# Nanobody design against small ribosomal subunit protein bS16

Target, bS16 from a Cloacimonadota bacterium: MIILRLKRGGRKKSPYYKVVAAEKDMKRDGRNVEELGFYHPCANPAAFQLKEDRVAYYLTNGATMSDTVKSLVKKAGIKLPS

Starting nanobody (both chains numbered sequentially): QVQLVESGGGSVQAGGSLRLSCAASGRTSSIRSMAWFRQAPGKERENVAVINWNNGNTYYAESVKGRFTISRDNAKNTVYLQMNSLKPEDTAVYYCAASNLYFGGPGSEGGYDYWGQGTQVTVSS

Folding the sequences together gives this model.
Amino acid sequence: MIILRLKRGGRKKSPYYKVVAAEKDMKRDGRNVEELGFYHPCANPAAFQLKEDRVAYYLTNGATMSDTVKSLVKKAGIKLPS
Amino acid sequence: QVQLVESGGGSVQAGGSLRLSCAASGRTSSIRSMAWFRQAPGKERENVAVINWNNGNTYYAESVKGRFTISRDNAKNTVYLQMNSLKPEDTAVYYCAASNLYFGGPGSEGGYDYWGQGTQVTVSS
Repeated sequence: MIILRLKRGGRKKSPYYKVVAAEKDMKRDGRNVEELGFYHPCANPAAFQLKEDRVAYYLTNGATMSDTVKSLVKKAGIKLPS
Repeated sequence: QVQLVESGGGSVQAGGSLRLSCAASGRTSSIRSMAWFRQAPGKERENVAVINWNNGNTYYAESVKGRFTISRDNAKNTVYLQMNSLKPEDTAVYYCAASNLYFGGPGSEGGYDYWGQGTQVTVSS
């Protein structure tokens, strides 16, 4: 089962998140199926980017989202599957 | 390779209105946000309005809230700034800017990769 979530990139004083598709129950491995974008919450202004077509692909195929990724998807105007 | 061309600047008396346009051309499919900045003589460039390209969400600097409206025409790849109730303090060179990033509000110019040459707006008392 695929989840779309944030994965922390960067080091101590430069927090930076990758938006990733990952296997939901593979916590220790940390392996990503695909990198889908990034999120800089501490930038001025806060900024993000998403690969909209790839995000839509995973959602159409049953992927879930963390709460933060769900918020970014809505801000990007990506249509959620019905 | 995105080119931005502003138009619509000019002189107006205080209390008047102007509408600025910014036409985008080139590889515009990568644009996710567009914004208007302004720079008065001796001042730093100020982000006055932002629009998210996909959903049309808008954000404004406090100094222009209620007076300025940013809008877009997707078919023409054009962004507008309607400026009402103009004040002498609004006198500046106005710049259109574009980014391939989504933003959650006005902020620094550093997130914008593409810029127009600017159009002068002068508000006389």

All structures and binding effects here are computed predictions, not measurements.

## Trial 1: S108D and G111P

The binder carrying S108D and G111P was predicted to outperform the starting design. Asp108 in CDR3 kept serine's backbone pairing with target Asn44, while its other hydrogen bond moved from that residue's backbone to its side chain. Pro111 grazed target Pro45, where glycine had made no steady contact, and may have stiffened the loop. This became the template, the base for further swaps.

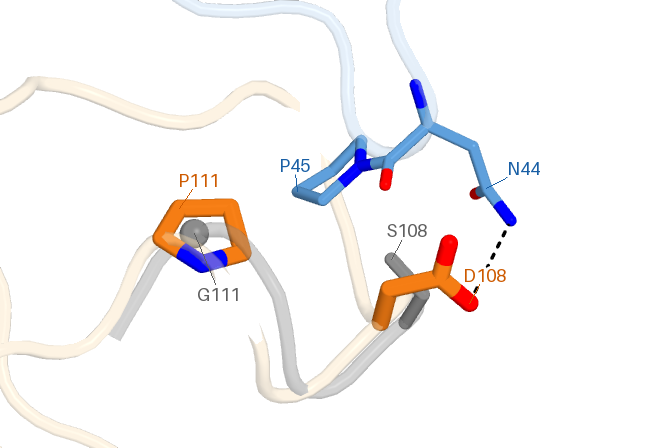
S108D and G111P beside target Asn44 and Pro45, with old side chains gray, new ones orange and target residues blue. Dashes in these pictures mark polar contacts in a single prediction; the description keeps to bonds found in a majority of the models.

## Trial 2: N55L and F103Y

N55L with F103Y strongly disfavored predicted binding. Asn55 in CDR2 had hydrogen-bonded to the backbone of target Lys75, and Phe103 in CDR3 had rested on target Pro45 and Ala47. The variant could not be docked reliably, leaving the cause open, and the template stayed.

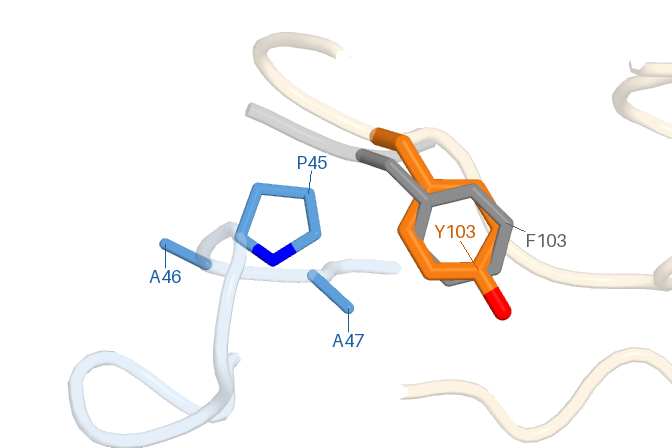
F103Y beside target Pro45, Ala46 and Ala47.

## Trial 3: N55D, L101I and Y102S

The predicted verdict on N55D, L101I and Y102S was much worse binding, with no dependable pose. In the template, Leu101 lay against target Phe38 and Gln49. Tyr102 paired backbones with target Phe48, packed against Phe48 and Ala76, and hydrogen-bonded to Glu52. Serine lacks that ring and reach, a plausible cause, although Asn55's bond to the target was also at stake.

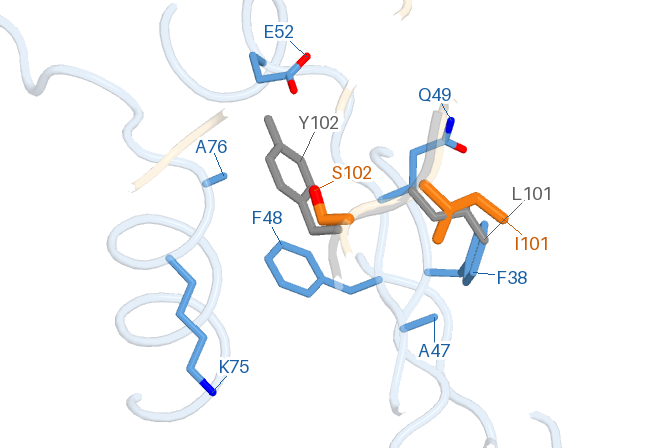
Y102S and L101I overlaid on the earlier pose, near target Phe38, Phe48, Gln49 and Glu52.

## Trial 4: R32S

The R32S variant's modeled interaction lost a great deal of strength against the template, and no convincing pose emerged. Arg32 in CDR1 had formed a salt bridge with target Glu52, which short, neutral serine cannot make. As a lone swap, this pointed to the charge pair as an anchor.

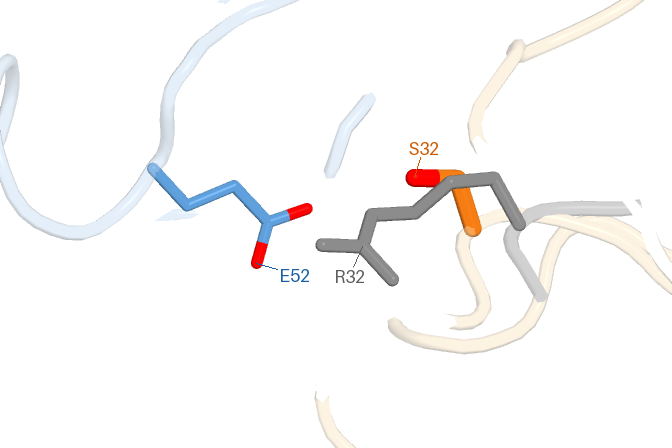
R32S beside target Glu52.

## Trial 5: P106E and G107Y

For P106E with G107Y, the prediction was a large loss, without a trustworthy pose. Pro106 and Gly107 had only brushed target Asn44 and Pro45, so lost contacts explain little. Proline restricts a backbone and glycine permits tight turns, so the pair may have shaped CDR3.

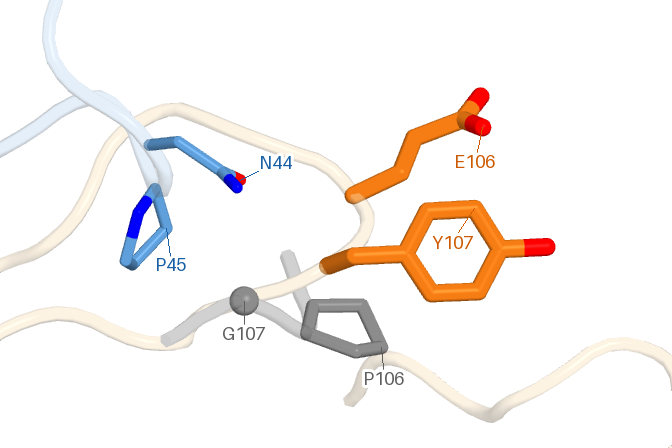
G107Y and P106E overlaid on the earlier pose, near target Asn44 and Pro45.

## Trial 6: N55K

The binder carrying N55K roughly matched the template in predicted binding. Lys55 gave up the hydrogen bond to target Lys75 and only skimmed Lys74, Lys75 and Gly77. That bond therefore seemed dispensable, and the template was unchanged.

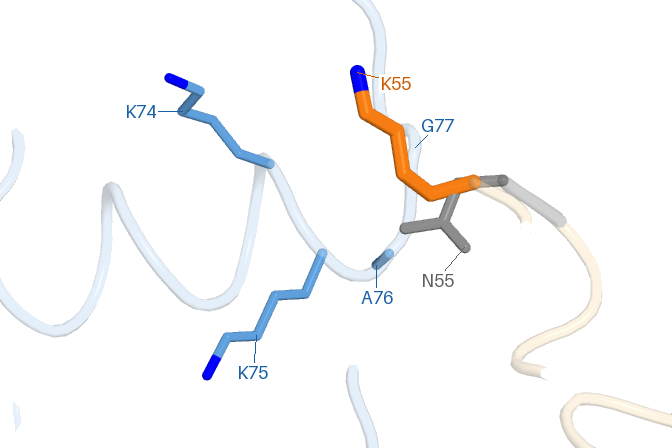
N55K beside target Lys74, Lys75, Ala76 and Gly77.

## Trial 7: N52R, N55L and Y102I

N52R, N55L and Y102I together heavily disfavored modeled binding, leaving no reliable pose. Both CDR2 asparagines had hydrogen-bonded to the backbone of target Lys75. Ile102 lacked tyrosine's ring and its hydroxyl for target Glu52, making it one suspect among three.

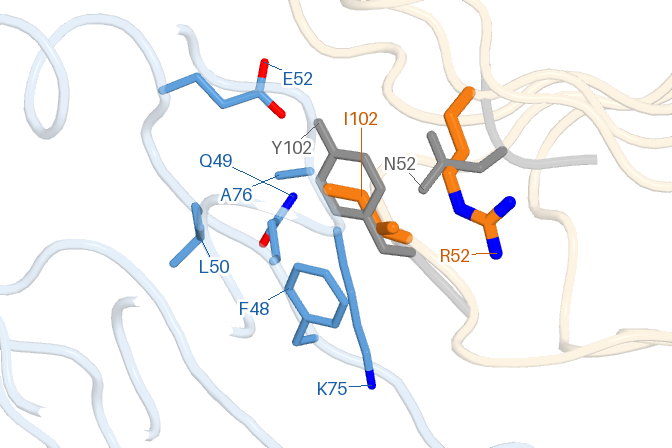
Y102I and N52R near target Phe48, Glu52, Lys75 and Ala76.

## Trial 8: N55S and F103Y

The computed verdict on N55S with F103Y was sharply worse binding. Ser55 preserved the bond to target Lys75, and Tyr103 still sat on target Pro45 and Ala47, but Asp108 lost its backbone pairing with target Asn44. The added hydroxyl may suit that nonpolar patch poorly, though the contacts hardly explain so large a drop.

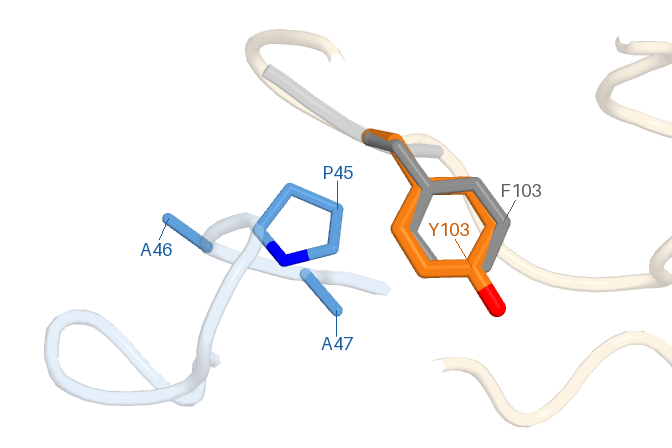
F103Y next to target Pro45, Ala46 and Ala47.

## Trial 9: W53K

The W53K variant's predicted interaction gained strength, making it the new template. Trp53 in CDR2 had made no steady contact, and lysine only grazed target Ala76 and Gly77. Elsewhere, Asn57 gained backbone pairing and packing with target Lys75, and Arg32 settled against target Gln49. Asn55's bond and Asp108's backbone pairing disappeared. The benefit was probably indirect, from a resettling of the loops.

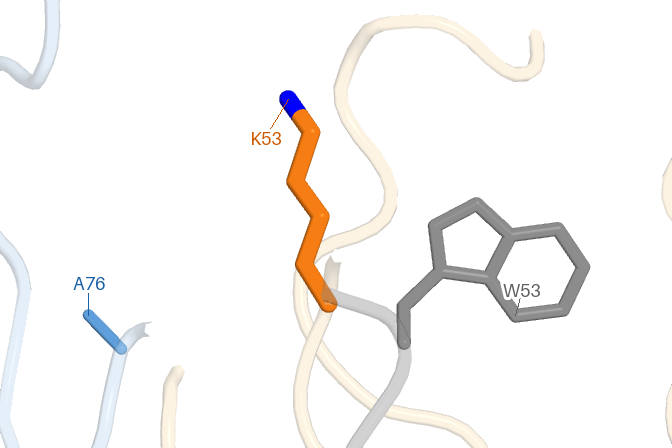
W53K beside target Ala76.

## Trial 10: F103I

For F103I, the computed consequence was a loss, so phenylalanine stayed. Ile103 held target Pro45 but no longer reached Ala47, suggesting that a flat ring spans this patch better. Binder Asn52 and Asn57 lost their bonds to target Lys75, and new contacts from binder Asn54, Leu101 and Asp108 apparently did not compensate.

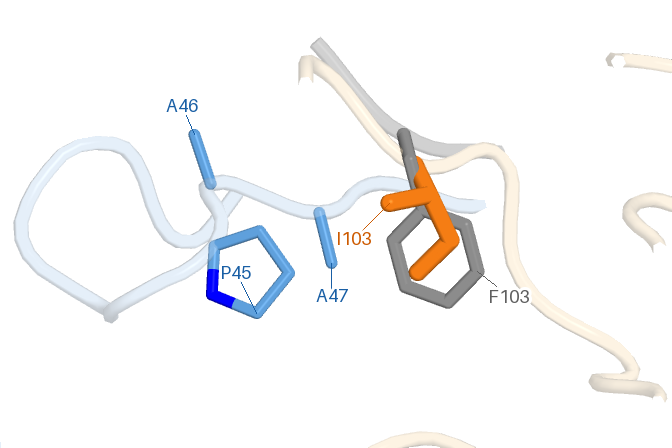
F103I beside target Pro45, Ala46 and Ala47.

## Trial 11: L101M and Y102N

The binder carrying L101M and Y102N fell far short of the template in predicted binding and had no credible pose. Methionine kept position 101 hydrophobic, but asparagine could hardly replace tyrosine's packing against target Phe48, Glu52 and Ala76. Tyr102 again looked important, though it was not changed alone.

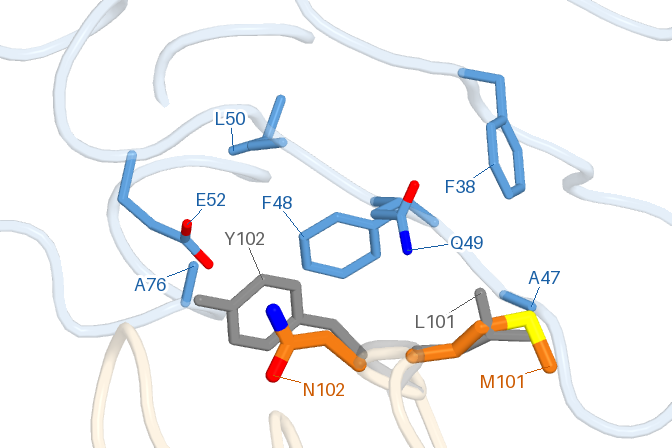
Y102N and L101M overlaid on the earlier pose, near target Phe38, Phe48, Glu52 and Ala76.

## Trial 12: R32K, G104V and D108W

R32K, G104V and D108W strongly disfavored computed binding, with no dependable docking. In the template, Arg32 bridged to target Glu52, Gly104 paired backbones with target Ala46, and Asp108 leaned on target Asn44. Lysine kept the charge with less reach, while valine and tryptophan added bulk, but their effects could not be separated.

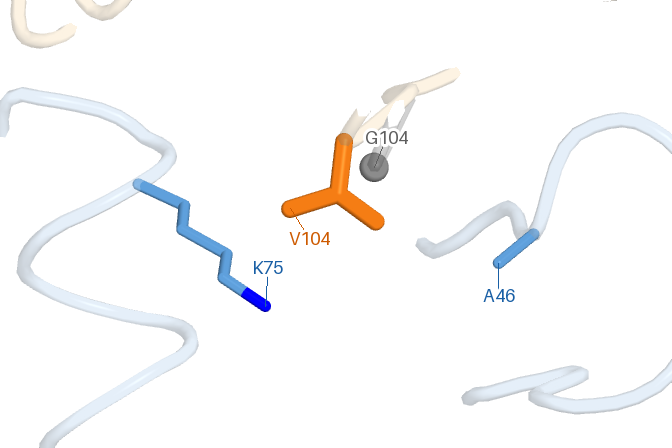
G104V overlaid on the earlier pose, near target Ala46 and Lys75.

## Trial 13: N57S and F103Y

The modeled verdict on N57S with F103Y was much poorer binding. Ser57 lost asparagine's backbone pairing and packing with target Lys75, retaining only a light touch. Tyr103 kept target Pro45 and Ala47, but Pro111 slipped off Pro45. F103Y had now accompanied large losses with different partners, casting suspicion on its hydroxyl.

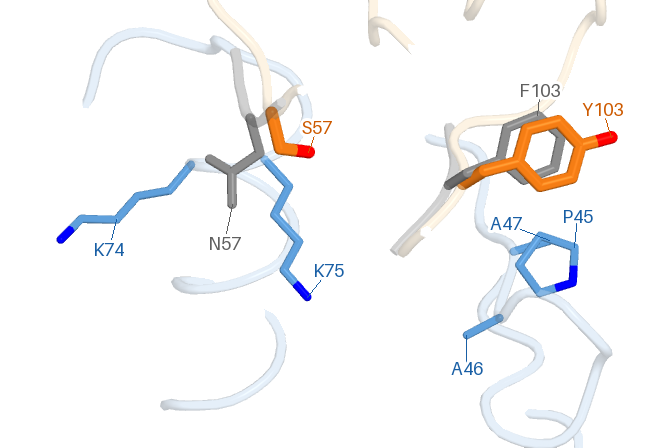
F103Y and N57S near target Pro45, Ala47 and Lys75.

## Trial 14: R32V, G56A and L101Y

The R32V, G56A and L101Y variant lost much of the template's predicted strength. Val32 made no steady contact, and Lys53 took over the salt bridge to target Glu52, apparently without rescuing the interface. Tyr101 kept target Gln49 but traded Phe38 for Ala47 and Phe48. Ala56, like glycine, only skimmed the target, while binder Asn52 and Asn57 lost their bonds to target Lys75.

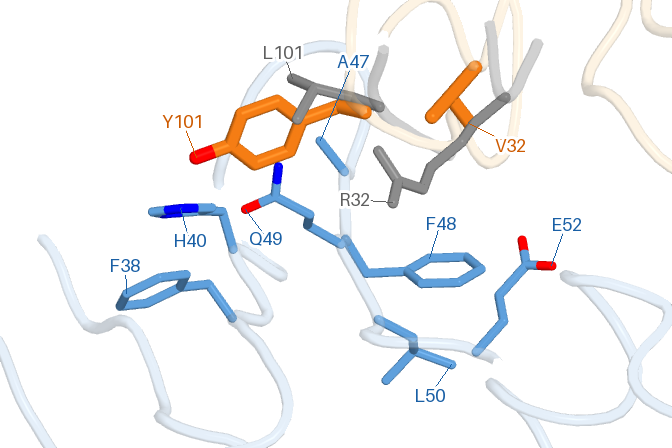
L101Y and R32V near target Phe38, Phe48, Gln49 and Glu52.

## Trial 15: N55G and G104L

For N55G with G104L, the prediction was a gain, and both entered the template. Position 55 had no steady contact before or after. Leu104 kept the backbone pairing with target Ala46 and added packing against Tyr39, Ala46, Phe48 and Lys75. Filling this largely nonpolar space probably outweighed the bonds to Lys75 that binder Asn52 and Asn57 lost, although neither swap was tested alone.

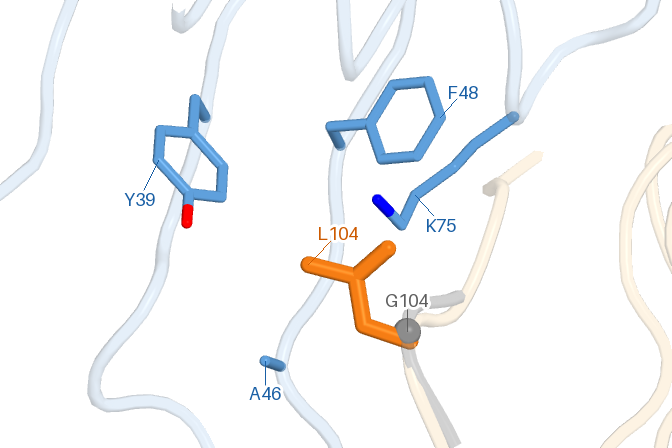
G104L among target Tyr39, Ala46, Phe48 and Lys75.

## Trial 16: N52Y, N54R and N57Q

The binder carrying N52Y, N54R and N57Q outperformed the template in predicted binding and replaced it. Binder Asn52 had only brushed target Lys75, whereas Tyr52 packed against both Phe48 and Lys75. Arg54 and Gln57 stayed in glancing contact around target Lys75 and Ala76. The added aromatic surface is the likeliest explanation, but credit belongs to the set.

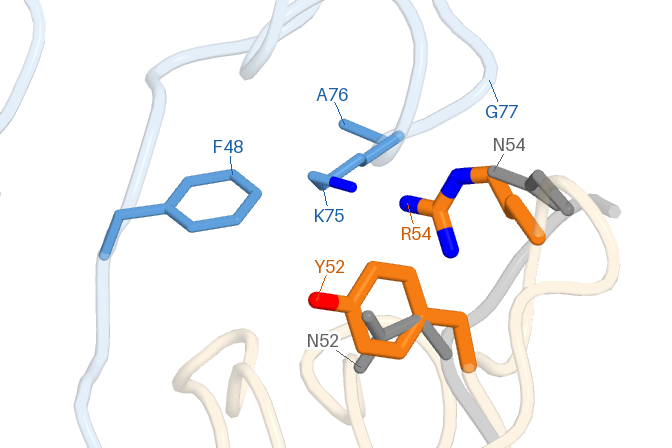
N54R and N52Y near target Phe48, Lys75, Ala76 and Gly77.

## Trial 17: G55R and L104I

G55R with L104I had a roughly neutral influence on modeled binding, so the template stayed. Where glycine had hardly touched, Arg55 hydrogen-bonded to the backbone of target Lys74 and lay against Ala76 and Gly77. Ile104 kept its backbone pairing and contacts with target Phe48 and Lys75, but lost packing against Tyr39 and Ala46. The changes may have offset each other.

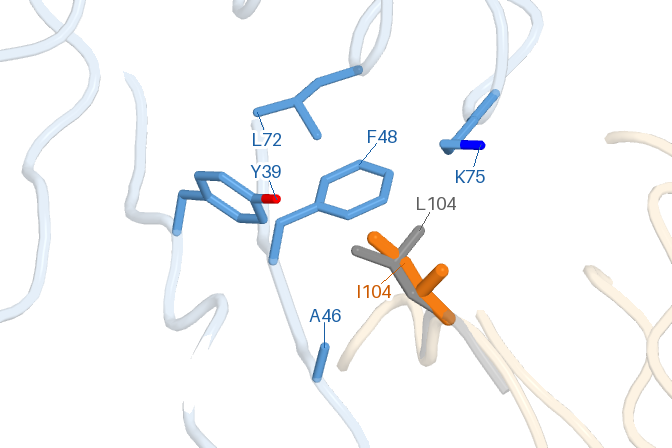
L104I among target Tyr39, Ala46, Phe48 and Lys75.

## Trial 18: Y102T and P111T

The predicted verdict on Y102T with P111T was far worse binding, with no reliable pose. Thr102 offered a hydroxyl, but without tyrosine's reach to target Glu52 or its ring against Phe48. Thr111 replaced a proline that by then packed against target Pro45. Either could have contributed.

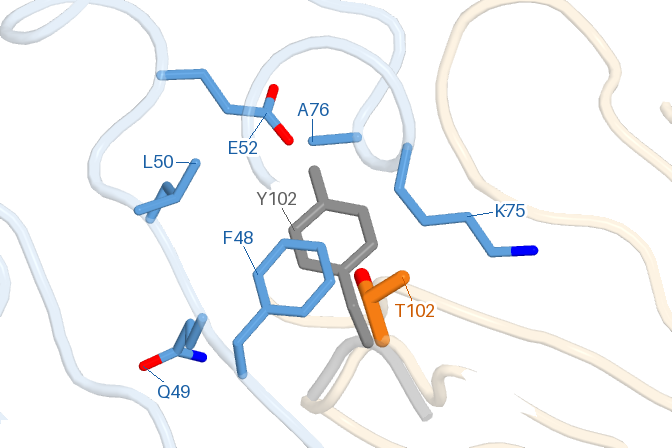
Y102T near target Phe48, Glu52 and Ala76.

## Final design

The best design came from trial 16 and carried N52Y, W53K, N54R, N55G, N57Q, G104L, S108D and G111P. It was predicted to bind far better than the start, with a confidently modeled interface.

Final sequence: QVQLVESGGGSVQAGGSLRLSCAASGRTSSIRSMAWFRQAPGKERENVAVIYKRGGQTYYAESVKGRFTISRDNAKNTVYLQMNSLKPEDTAVYYCAASNLYFLGPGDEGPYDYWGQGTQVTVSS

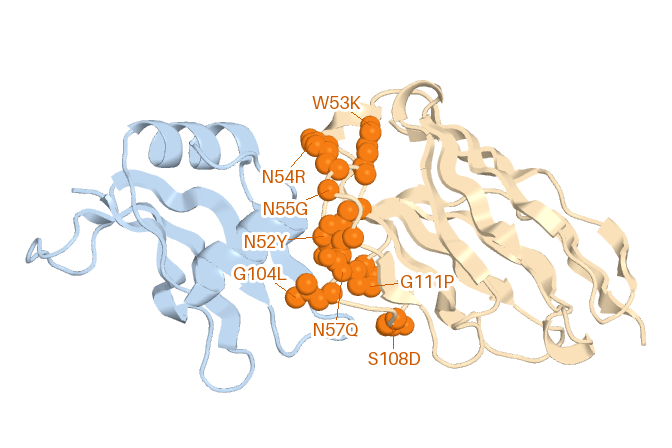
The final complex, target pale blue and binder pale orange, with side chains that differ from the start as orange spheres.

## What the target wants

The predictions favor a CDR3 that pairs backbones with target Ala46 and Phe48, bonds to Gln49 through the backbone of Asn100, and covers the surrounding surface with hydrophobic side chains. On the binder, that means Leu101 against target Phe38 and Gln49, Tyr102 against Phe48 and Ala76 with its hydroxyl on Glu52, Phe103 across Pro45 and Ala47, and a leucine-sized residue at 104 between Tyr39, Phe48 and Lys75.

Around this core, they favor binder Arg32 for the salt bridge to target Glu52, binder Tyr52 against Phe48 and Lys75, and Asp108 and Pro111 beside target Asn44 and Pro45. Binder position 53 did better with lysine than tryptophan, while 55 accepted several residues.

The models argue against serine at binder position 32 and isoleucine at 103, each tested alone. Replacing Tyr102, placing tyrosine at 103 and altering the Pro106–Gly107 pair also look risky, though that evidence came only from combined swaps.